An arginine on one of the target's helices stands out at this site, offering a binder a positive charge, a long hydrocarbon stem and a backbone within reach of hydrogen bonds. The target is a Dyadobacter protein annotated as a glyoxalase, possibly a single domain of it, and the binder is a 112-residue nanobody. The structures here are all modelled, so read every effect on binding as a prediction.

Target sequence: MSENTEILLSLRPVIETEPAINPSEKFQNETLRPILKFQNDTLIRVVRQYAFNRKTKLSQLTEADKKLYITNVLRQDIKLHSLLKGIVIGHFTEEEWLIYIAHEADVNRRISNLILQRLLSNLAEL

Starting nanobody: EVQLVESGGGLVQAGGSLRLSCVASGITLEGDRLAWYRQPPGNERDWVATIDEEGTFYADSVKGRFTVSRDNAKNTLYLQMNSLEPEDTATYYCWDFDYEIWGQGTLVTVSS

A model of the two together, with the target as the first chain:
């Protein structure tokens, strides 16, 4: 097993969140959001390289057009979507993995929404 | 067993119409992000349309001709294809982004 739980947890920034109302929201706030914050720059780099490879000059778009582009490629491109998700799930501890596989569709939906929200919050860096 | 099963493909003359269905079993489609893709002979799988809670979205090549919809009571995703062109010839697949599963595909052939 290559997982080192203490190391994985030590990478995560502390994030203040509202009290969770259910287990799915708890997982989102305590696991997904810290991982996404830690991997913020990696997500941005992947999207920038994706656009570069497809001849899209992302930095030259207006913020409205960047928002449209990002939203559309995540709706269209399964490979990009899976790559970005892989960055997140690659940080799961074994316990978090077990939670993930027990609630796979819900967690996948939450990961996708959070990735989109994070990219849209960082349009200036794209 | 979790499955998506496409149907409704066939041979049609250019200008014609077809309606594709994708029926899910073992999972519920309601609320999911769902899409249609197509694979032309000898080519990669291309995005056609997505339906999610924000609305419906289409590739430029099919806008105005194709309509994606769902019927939650029948657990079915649809693709209405009008004004078909020979370039629409492909195997059509449905995809569920949340469960990350494909259907087996249904072949659409548009003759000139």
């Amino acid at each position: 097993m290559s997982e080192n739980t203490e190391i994985l947890l030590s990478l995560r920034p502390v994030i203040e969140t509202e009290p969770a109302i259910n287990p799915s929201e708890k997982f989102q706030n305590e696991t997904l959001r810290p991982i996404l914050k830690f991997q913020n720059d990696t997500l941005i780099r992947v999207v920038r390289q994706y656009a570069f490879n497809r001849k899209t000059k992302l930095s030259q778009l207006t913020e409205a057009d960047k928002k449209l582009y990002i939203t559309n490629v995540l709706r269209q491109d399964i490979k990009l979507h899976s790559l970005l998700k892989g960055i997140v799930i690659g940080h799961f501890t074994e316990e978090e993995w077990l939670i993930y596989i027990a609630h796979e569709a819900d967690v996948n939906r939450r990961i996708s929404n959070l990735i989109l929200q994070r990219l849209l919050s960082n349009l200036a860096e794209l | 067993e979790v499955q998506l099963v496409e149907s409704g493909g066939g041979l049609v003359q250019a200008g014609g119409s077809l309606r594709l269905s994708c029926v899910a079993s073992g999972i519920t489609l309601e609320g999911d992000r769902l899409a249609w893709y197509r694979q032309p002979p000898g080519n990669e799988r291309d995005w056609v349309a997505t339906i999610d809670e924000e609305g419906t979205f289409y590739a430029d090549s099919v806008k105005g001709r194709f309509t994606v919809s769902r019927d939650n009571a029948k657990n079915t995703l649809y693709l209405q294809m009008n004004s078909l062109e020979p370039e629409d010839t492909a195997t059509y697949y449905c995809w569920d982004f949340d469960y990350e599963i494909w259907g087996q595909g249904t072949l659409v052939t548009v003759s000139s």

Residues are numbered sequentially along each chain, without any antibody numbering scheme. That arginine is the target's R75, and in the starting design the binder's CDR2 loop surrounds it: D52 forms a salt bridge, F57 lies against it and T50 hydrogen-bonds to its backbone. Next door, the target's I78 nestles among the binder's Y37, W95, F97 and W102. CDR1 and CDR3 reach across the target's H81 and K85 to a helical stretch carrying A105, N108, R109 and S112.

Each mutant is built on the best design so far, the template, and compared with it.

With T50→W and F97→Y in place, the binder's hold on the target is predicted to stay about the same. W50 rests against the target's R75 but gives up threonine's hydrogen bond to its backbone. Y97 makes a bond to that backbone instead, keeping contact with I78 while leaving H81. Elsewhere, the binder's R33 loses its bond to H81 and D52 its salt bridge. Gains and losses may roughly cancel, and the template stays.

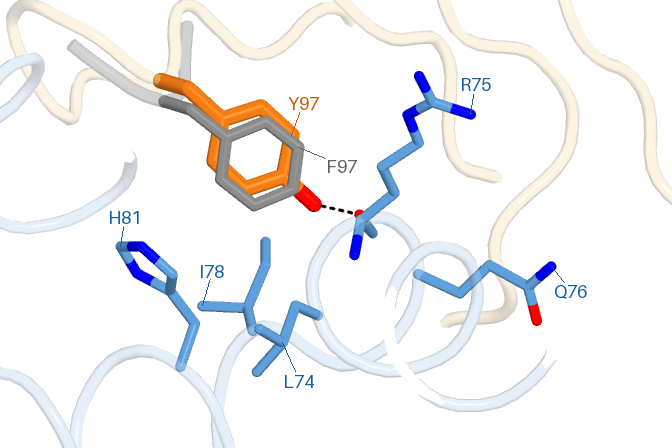
F97→Y near the target's R75, I78 and H81, with the old side chain in gray, the new one in orange and target residues in blue. Each close-up shows one of several predicted models, with close polar atoms joined by dashes; the text counts only contacts that most of the models share.

If G31→N and W95→G go ahead, the template is expected to remain the better binder by far. G31 only grazes the target's R109, whereas W95 helps enclose I78, and the mutant finds no reliable binding position. Removing a whole indole ring from that cluster is the likelier cause, though the two replacements are not tested apart.

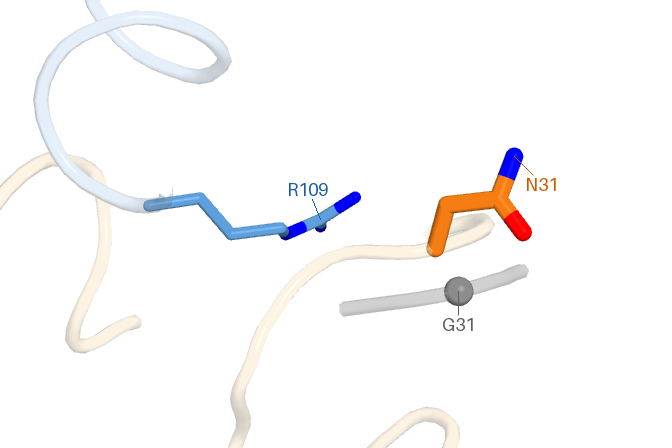
G31→N beside the target's R109.

Next comes D52→E, and the computed verdict is an impaired binder. Glutamate keeps the salt bridge with the target's R75, but the binder's T50 loses its bond to the R75 backbone and R33 its bond to H81. Perhaps fitting the longer side chain nudges the neighbors out of place.

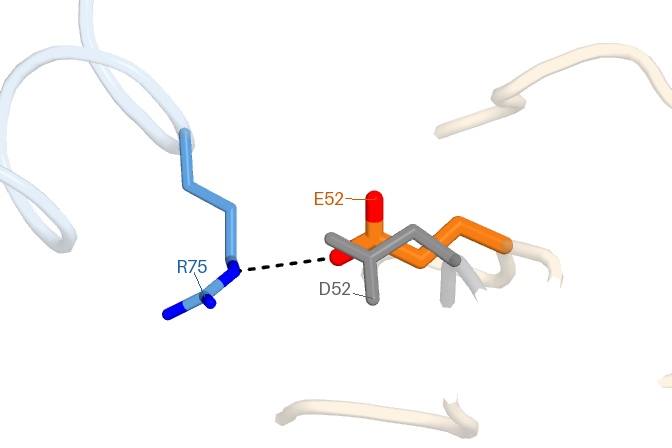
D52→E beside the target's R75.

Predicted binding after F97→R is about the same. The arginine trades phenylalanine's packing on the target's I78 and H81 for a hydrogen bond to the backbone of L74. Around it, the binder's T50 swaps its hydrogen bond to R75 for packing, D32 loses its salt bridge with R109, and R33 lets go of H81 and presses against the like-charged R109. The contacts don't explain why this reshuffle costs so little. The template is unchanged.

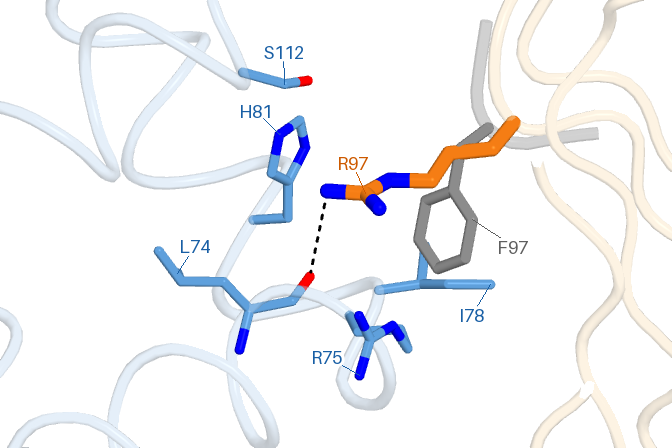
F97→R among the target's L74, R75, I78 and H81.

Set the F57→Y, F97→L mutant against the template, and the mutant is predicted to bind far more weakly. One replacement adds a hydroxyl to the ring lying on the target's R75, and the other puts a shorter, branched side chain where a ring covered I78 and H81. No dependable complex emerges, and this pair alone cannot say which is responsible.

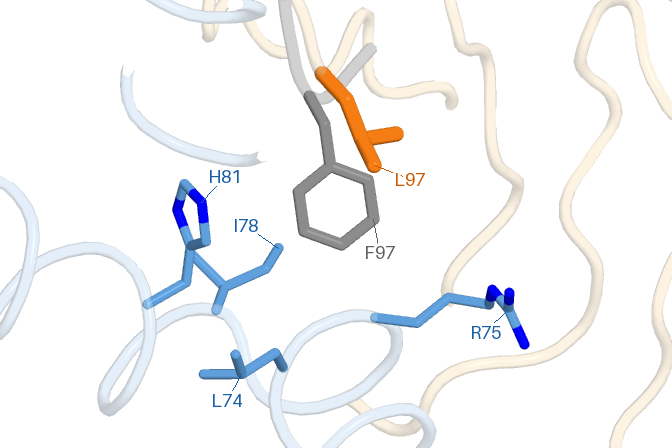
F97→L near the target's R75, I78 and H81.

Provided R33→P and Y99→G are present, the binder's modelled grip loosens drastically. Proline cannot make arginine's hydrogen bonds to the target's H81 and S112, and glycine has nothing to lay against A105. One also stiffens a loop while the other frees one, so altered loop shapes may be why the docking becomes uncertain.

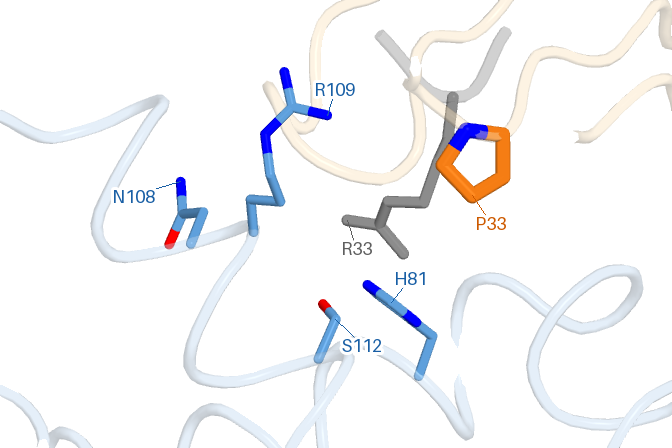
R33→P near the target's H81, R109 and S112.

If E100→D is made, the template should be much the better binder, according to the predictions. Yet aspartate, like glutamate, forms a salt bridge with the target's K85 and sits near the like-charged E104. The contacts don't account for the drop, although glutamate's extra carbon may let it reach the lysine more comfortably.

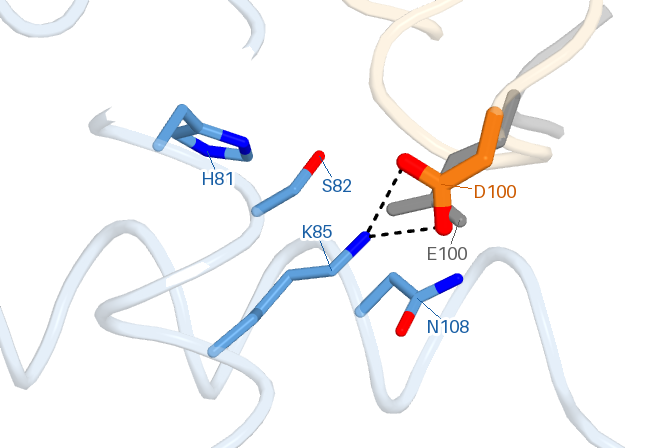
E100→D near the target's H81, K85 and N108.

For D52→S with Y99→E, the predicted verdict is a severely impaired binder. Serine removes the charge that paired with the target's R75, while glutamate replaces a ring resting on the small, nonpolar A105 with a carboxylate. The model cannot place this mutant with any assurance. Position 99 has now lost its ring in both of its mutants, which is suggestive, but neither changes it alone.

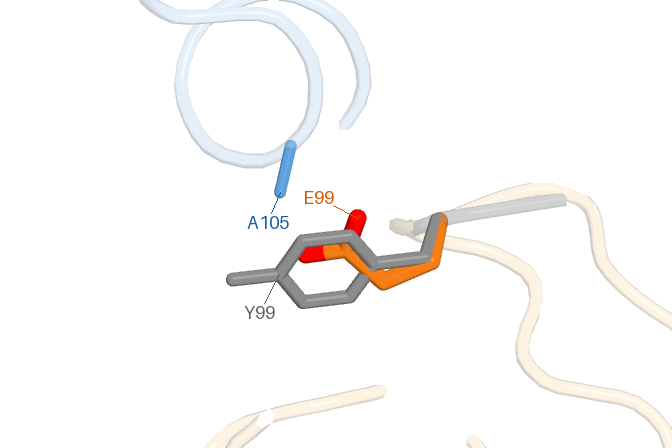
Y99→E beside the target's A105, with the mutant laid onto the earlier design's pose.

Binding after F57→D is computed to be far weaker. An acid near the target's R75 looks attractive on paper, but D57 forms no salt bridge and merely brushes N72. The ring's packing on R75 is gone, as are the bonds from the binder's R33 to H81 and S112. This position seems to need nonpolar surface more than an opposite charge.

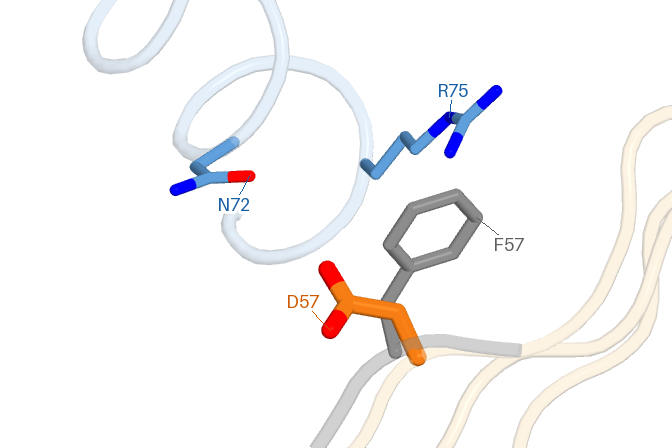
F57→D near the target's N72 and R75.

Between the F57→Q mutant and the template, the mutant is predicted to bind much less tightly. Glutamine is longer than aspartate and uncharged, yet with it in place of the ring on the target's R75, no convincing binding arrangement is found. That points to polarity, beyond charge alone, as the trouble here.

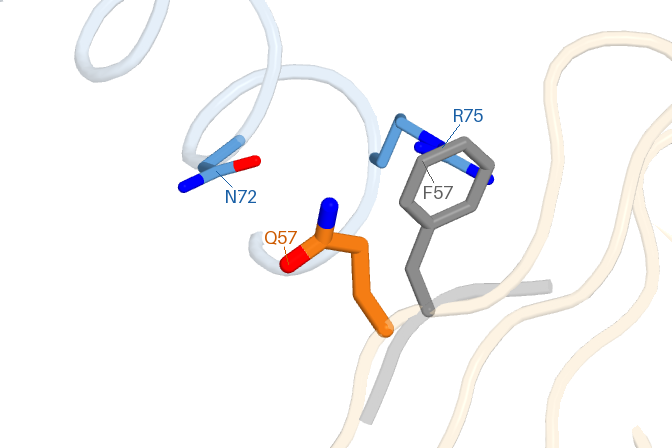
F57→Q near the target's N72 and R75.

With R33→M present, the binder's hold is expected to tighten. Arginine's hydrogen bonds to the target's H81 and S112 give way to methionine packing against R75, and the binder's F97 gains a backbone hydrogen bond to K85. A flexible, neutral side chain plausibly suits a spot between the target's R75 and R109 better than another positive charge does. This mutant becomes the template.

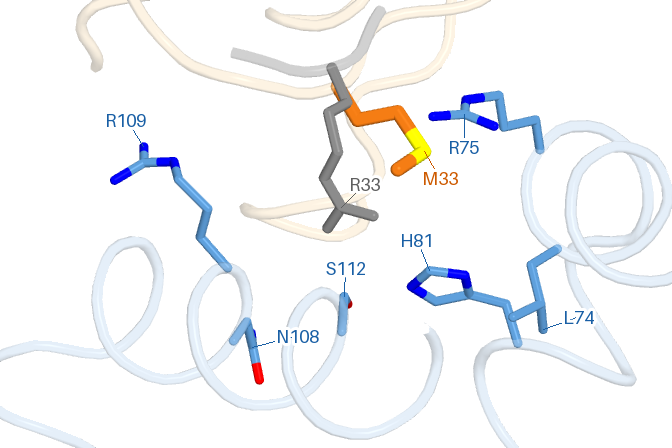
R33→M among the target's R75, H81, R109 and S112.

If E53→D and D98→Y go ahead, the template is predicted to be outperformed. Neither acid at position 53 makes lasting contact with the target. Y98 gives up aspartate's salt bridge with R109, but keeps the packing on A105 and R109 and the backbone hydrogen bond to N108, and now lies against N108 too. The binder's F97 loses its bond to K85. Broader coverage of the helix by a ring is the plausible gain, though a contribution from D53 can't be excluded. Both replacements carry forward.

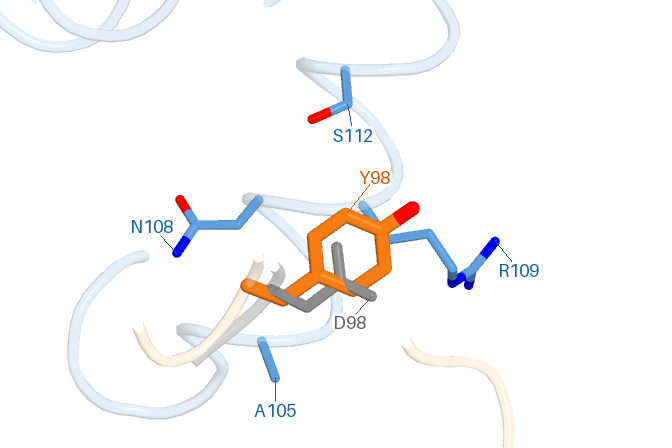
D98→Y against the target's A105, N108, R109 and S112.

On F97→D with E100→Q, the modelled verdict is a greatly impaired binder. Aspartate brings a negative charge to where a ring covered the target's I78 and H81, and glutamine cannot form the salt bridge with K85. Either could explain why no trustworthy complex appears.

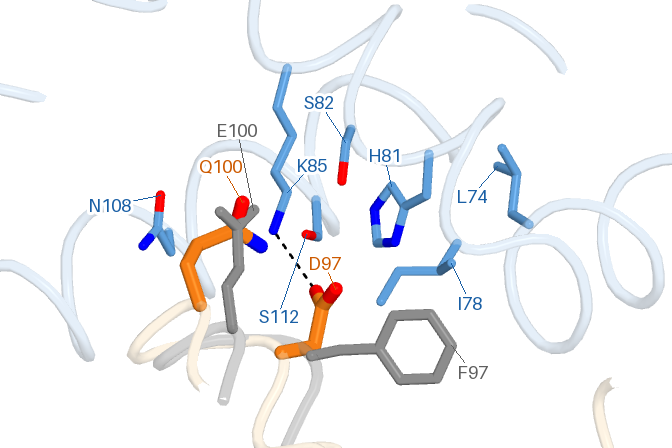
F97→D and E100→Q near the target's I78, H81 and K85.

Expected binding after G31→A is essentially unchanged. Glycine only skims the target's R109, and alanine makes no persistent contact at all. A methyl group at the rim of the interface apparently matters little, and the template keeps its glycine.

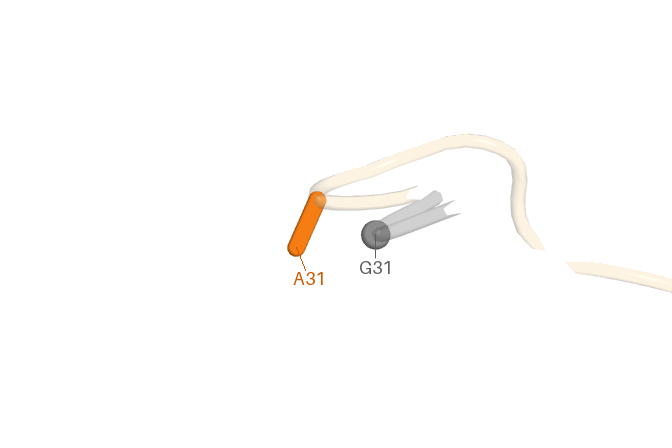
G31→A, with no target residue close enough to be drawn.

Compare F97→L on its own with the template, and the mutant is predicted to bind far more weakly. With leucine replacing the ring on the target's I78 and H81, the binder has no reliable position. Hydrophobicity alone is evidently not enough: tyrosine and arginine, both tolerated earlier, share with phenylalanine a longer reach and a flat end group. Leucine could also account for the earlier F57→Y, F97→L result, leaving Y57 unjudged.

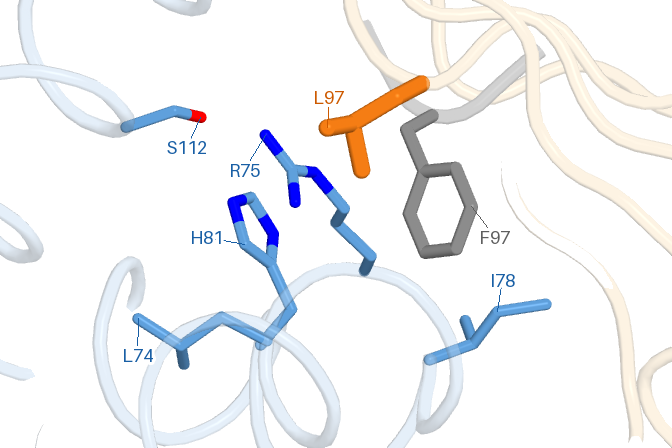
F97→L near the target's R75, I78 and H81.

Provided D52→A is the only change, the binder's predicted hold stays about level. Aspartate's salt bridge and packing with the target's R75 dwindle to a glancing touch, while the binder's F57 picks up contact with T71. The bridge seems dispensable in this template, and given the glutamate result, avoiding extra length may matter more here than charge. The template retains D52.

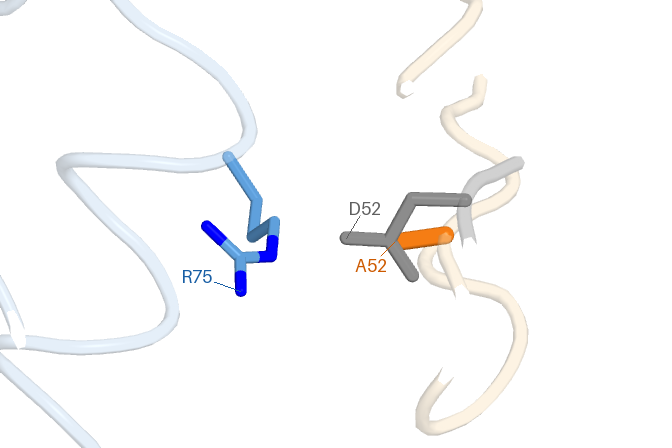
D52→A beside the target's R75.

If D32→Q and F57→L are made, the mutant is expected to outperform the template. By now position 32 has no stable target contact, with either side chain. L57 packs against the target's N72 where phenylalanine lay on R75, and the binder's G55 gains a backbone hydrogen bond to R75, while D52 keeps its salt bridge but loses its packing. Leucine stays nonpolar, unlike aspartate and glutamine, and may let CDR2 settle differently, although its effect is not separated from that of Q32. Both are kept.

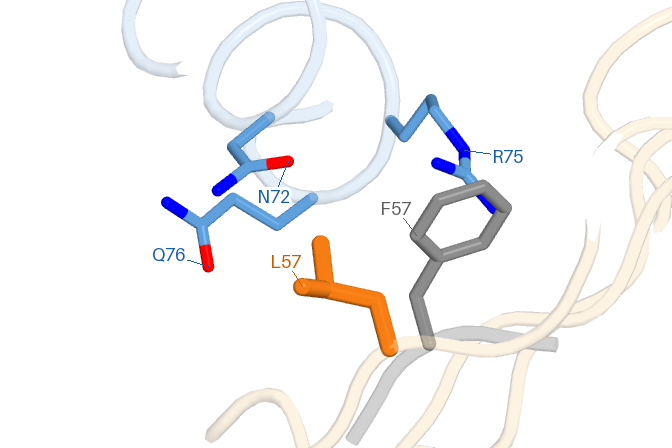
F57→L near the target's N72, R75 and Q76.

That mutant is the best design overall, carrying D32→Q, R33→M, E53→D, F57→L and D98→Y. It is predicted to bind far better than the starting nanobody, with a confidently modelled interface.

Final nanobody: EVQLVESGGGLVQAGGSLRLSCVASGITLEGQMLAWYRQPPGNERDWVATIDDEGTLYADSVKGRFTVSRDNAKNTLYLQMNSLEPEDTATYYCWDFYYEIWGQGTLVTVSS

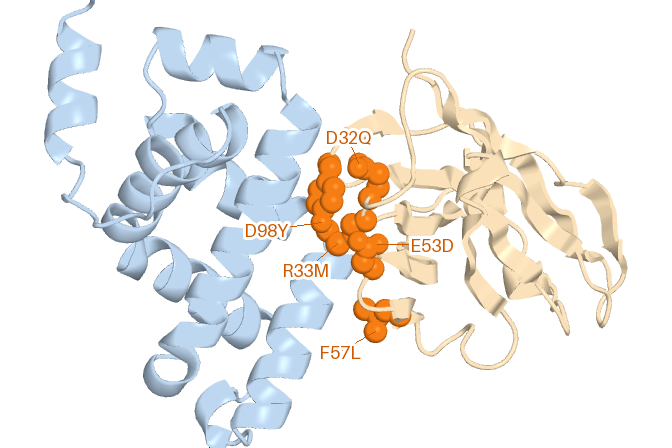
The final complex, with the target in pale blue, the binder in pale orange and the side chains that differ from the start as orange spheres.

The predictions favor a binder that covers this polar-looking site with plenty of nonpolar surface. Around the target's R75 and N72, they favor methionine at binder position 33 and a nonpolar side chain at 57, with T50 and the backbone of G55 supplying hydrogen bonds. Position 52 does best with something short, and need not be charged. The target's Q76 and I78 sit in an aromatic cradle of Y37, W47, W95, F97 and W102, though most of those are never varied, and position 97 appears to want a long side chain with a flat end. Tyrosines at 98 and 99 cover the helix around A105, and a full-length glutamate at 100 meets K85.

The predictions argue against aspartate or glutamine at 57, leucine at 97, lengthening the acid at 52 and shortening the one at 100. They also counsel caution about stripping the rings from 95 or 99, although that evidence comes only from paired replacements.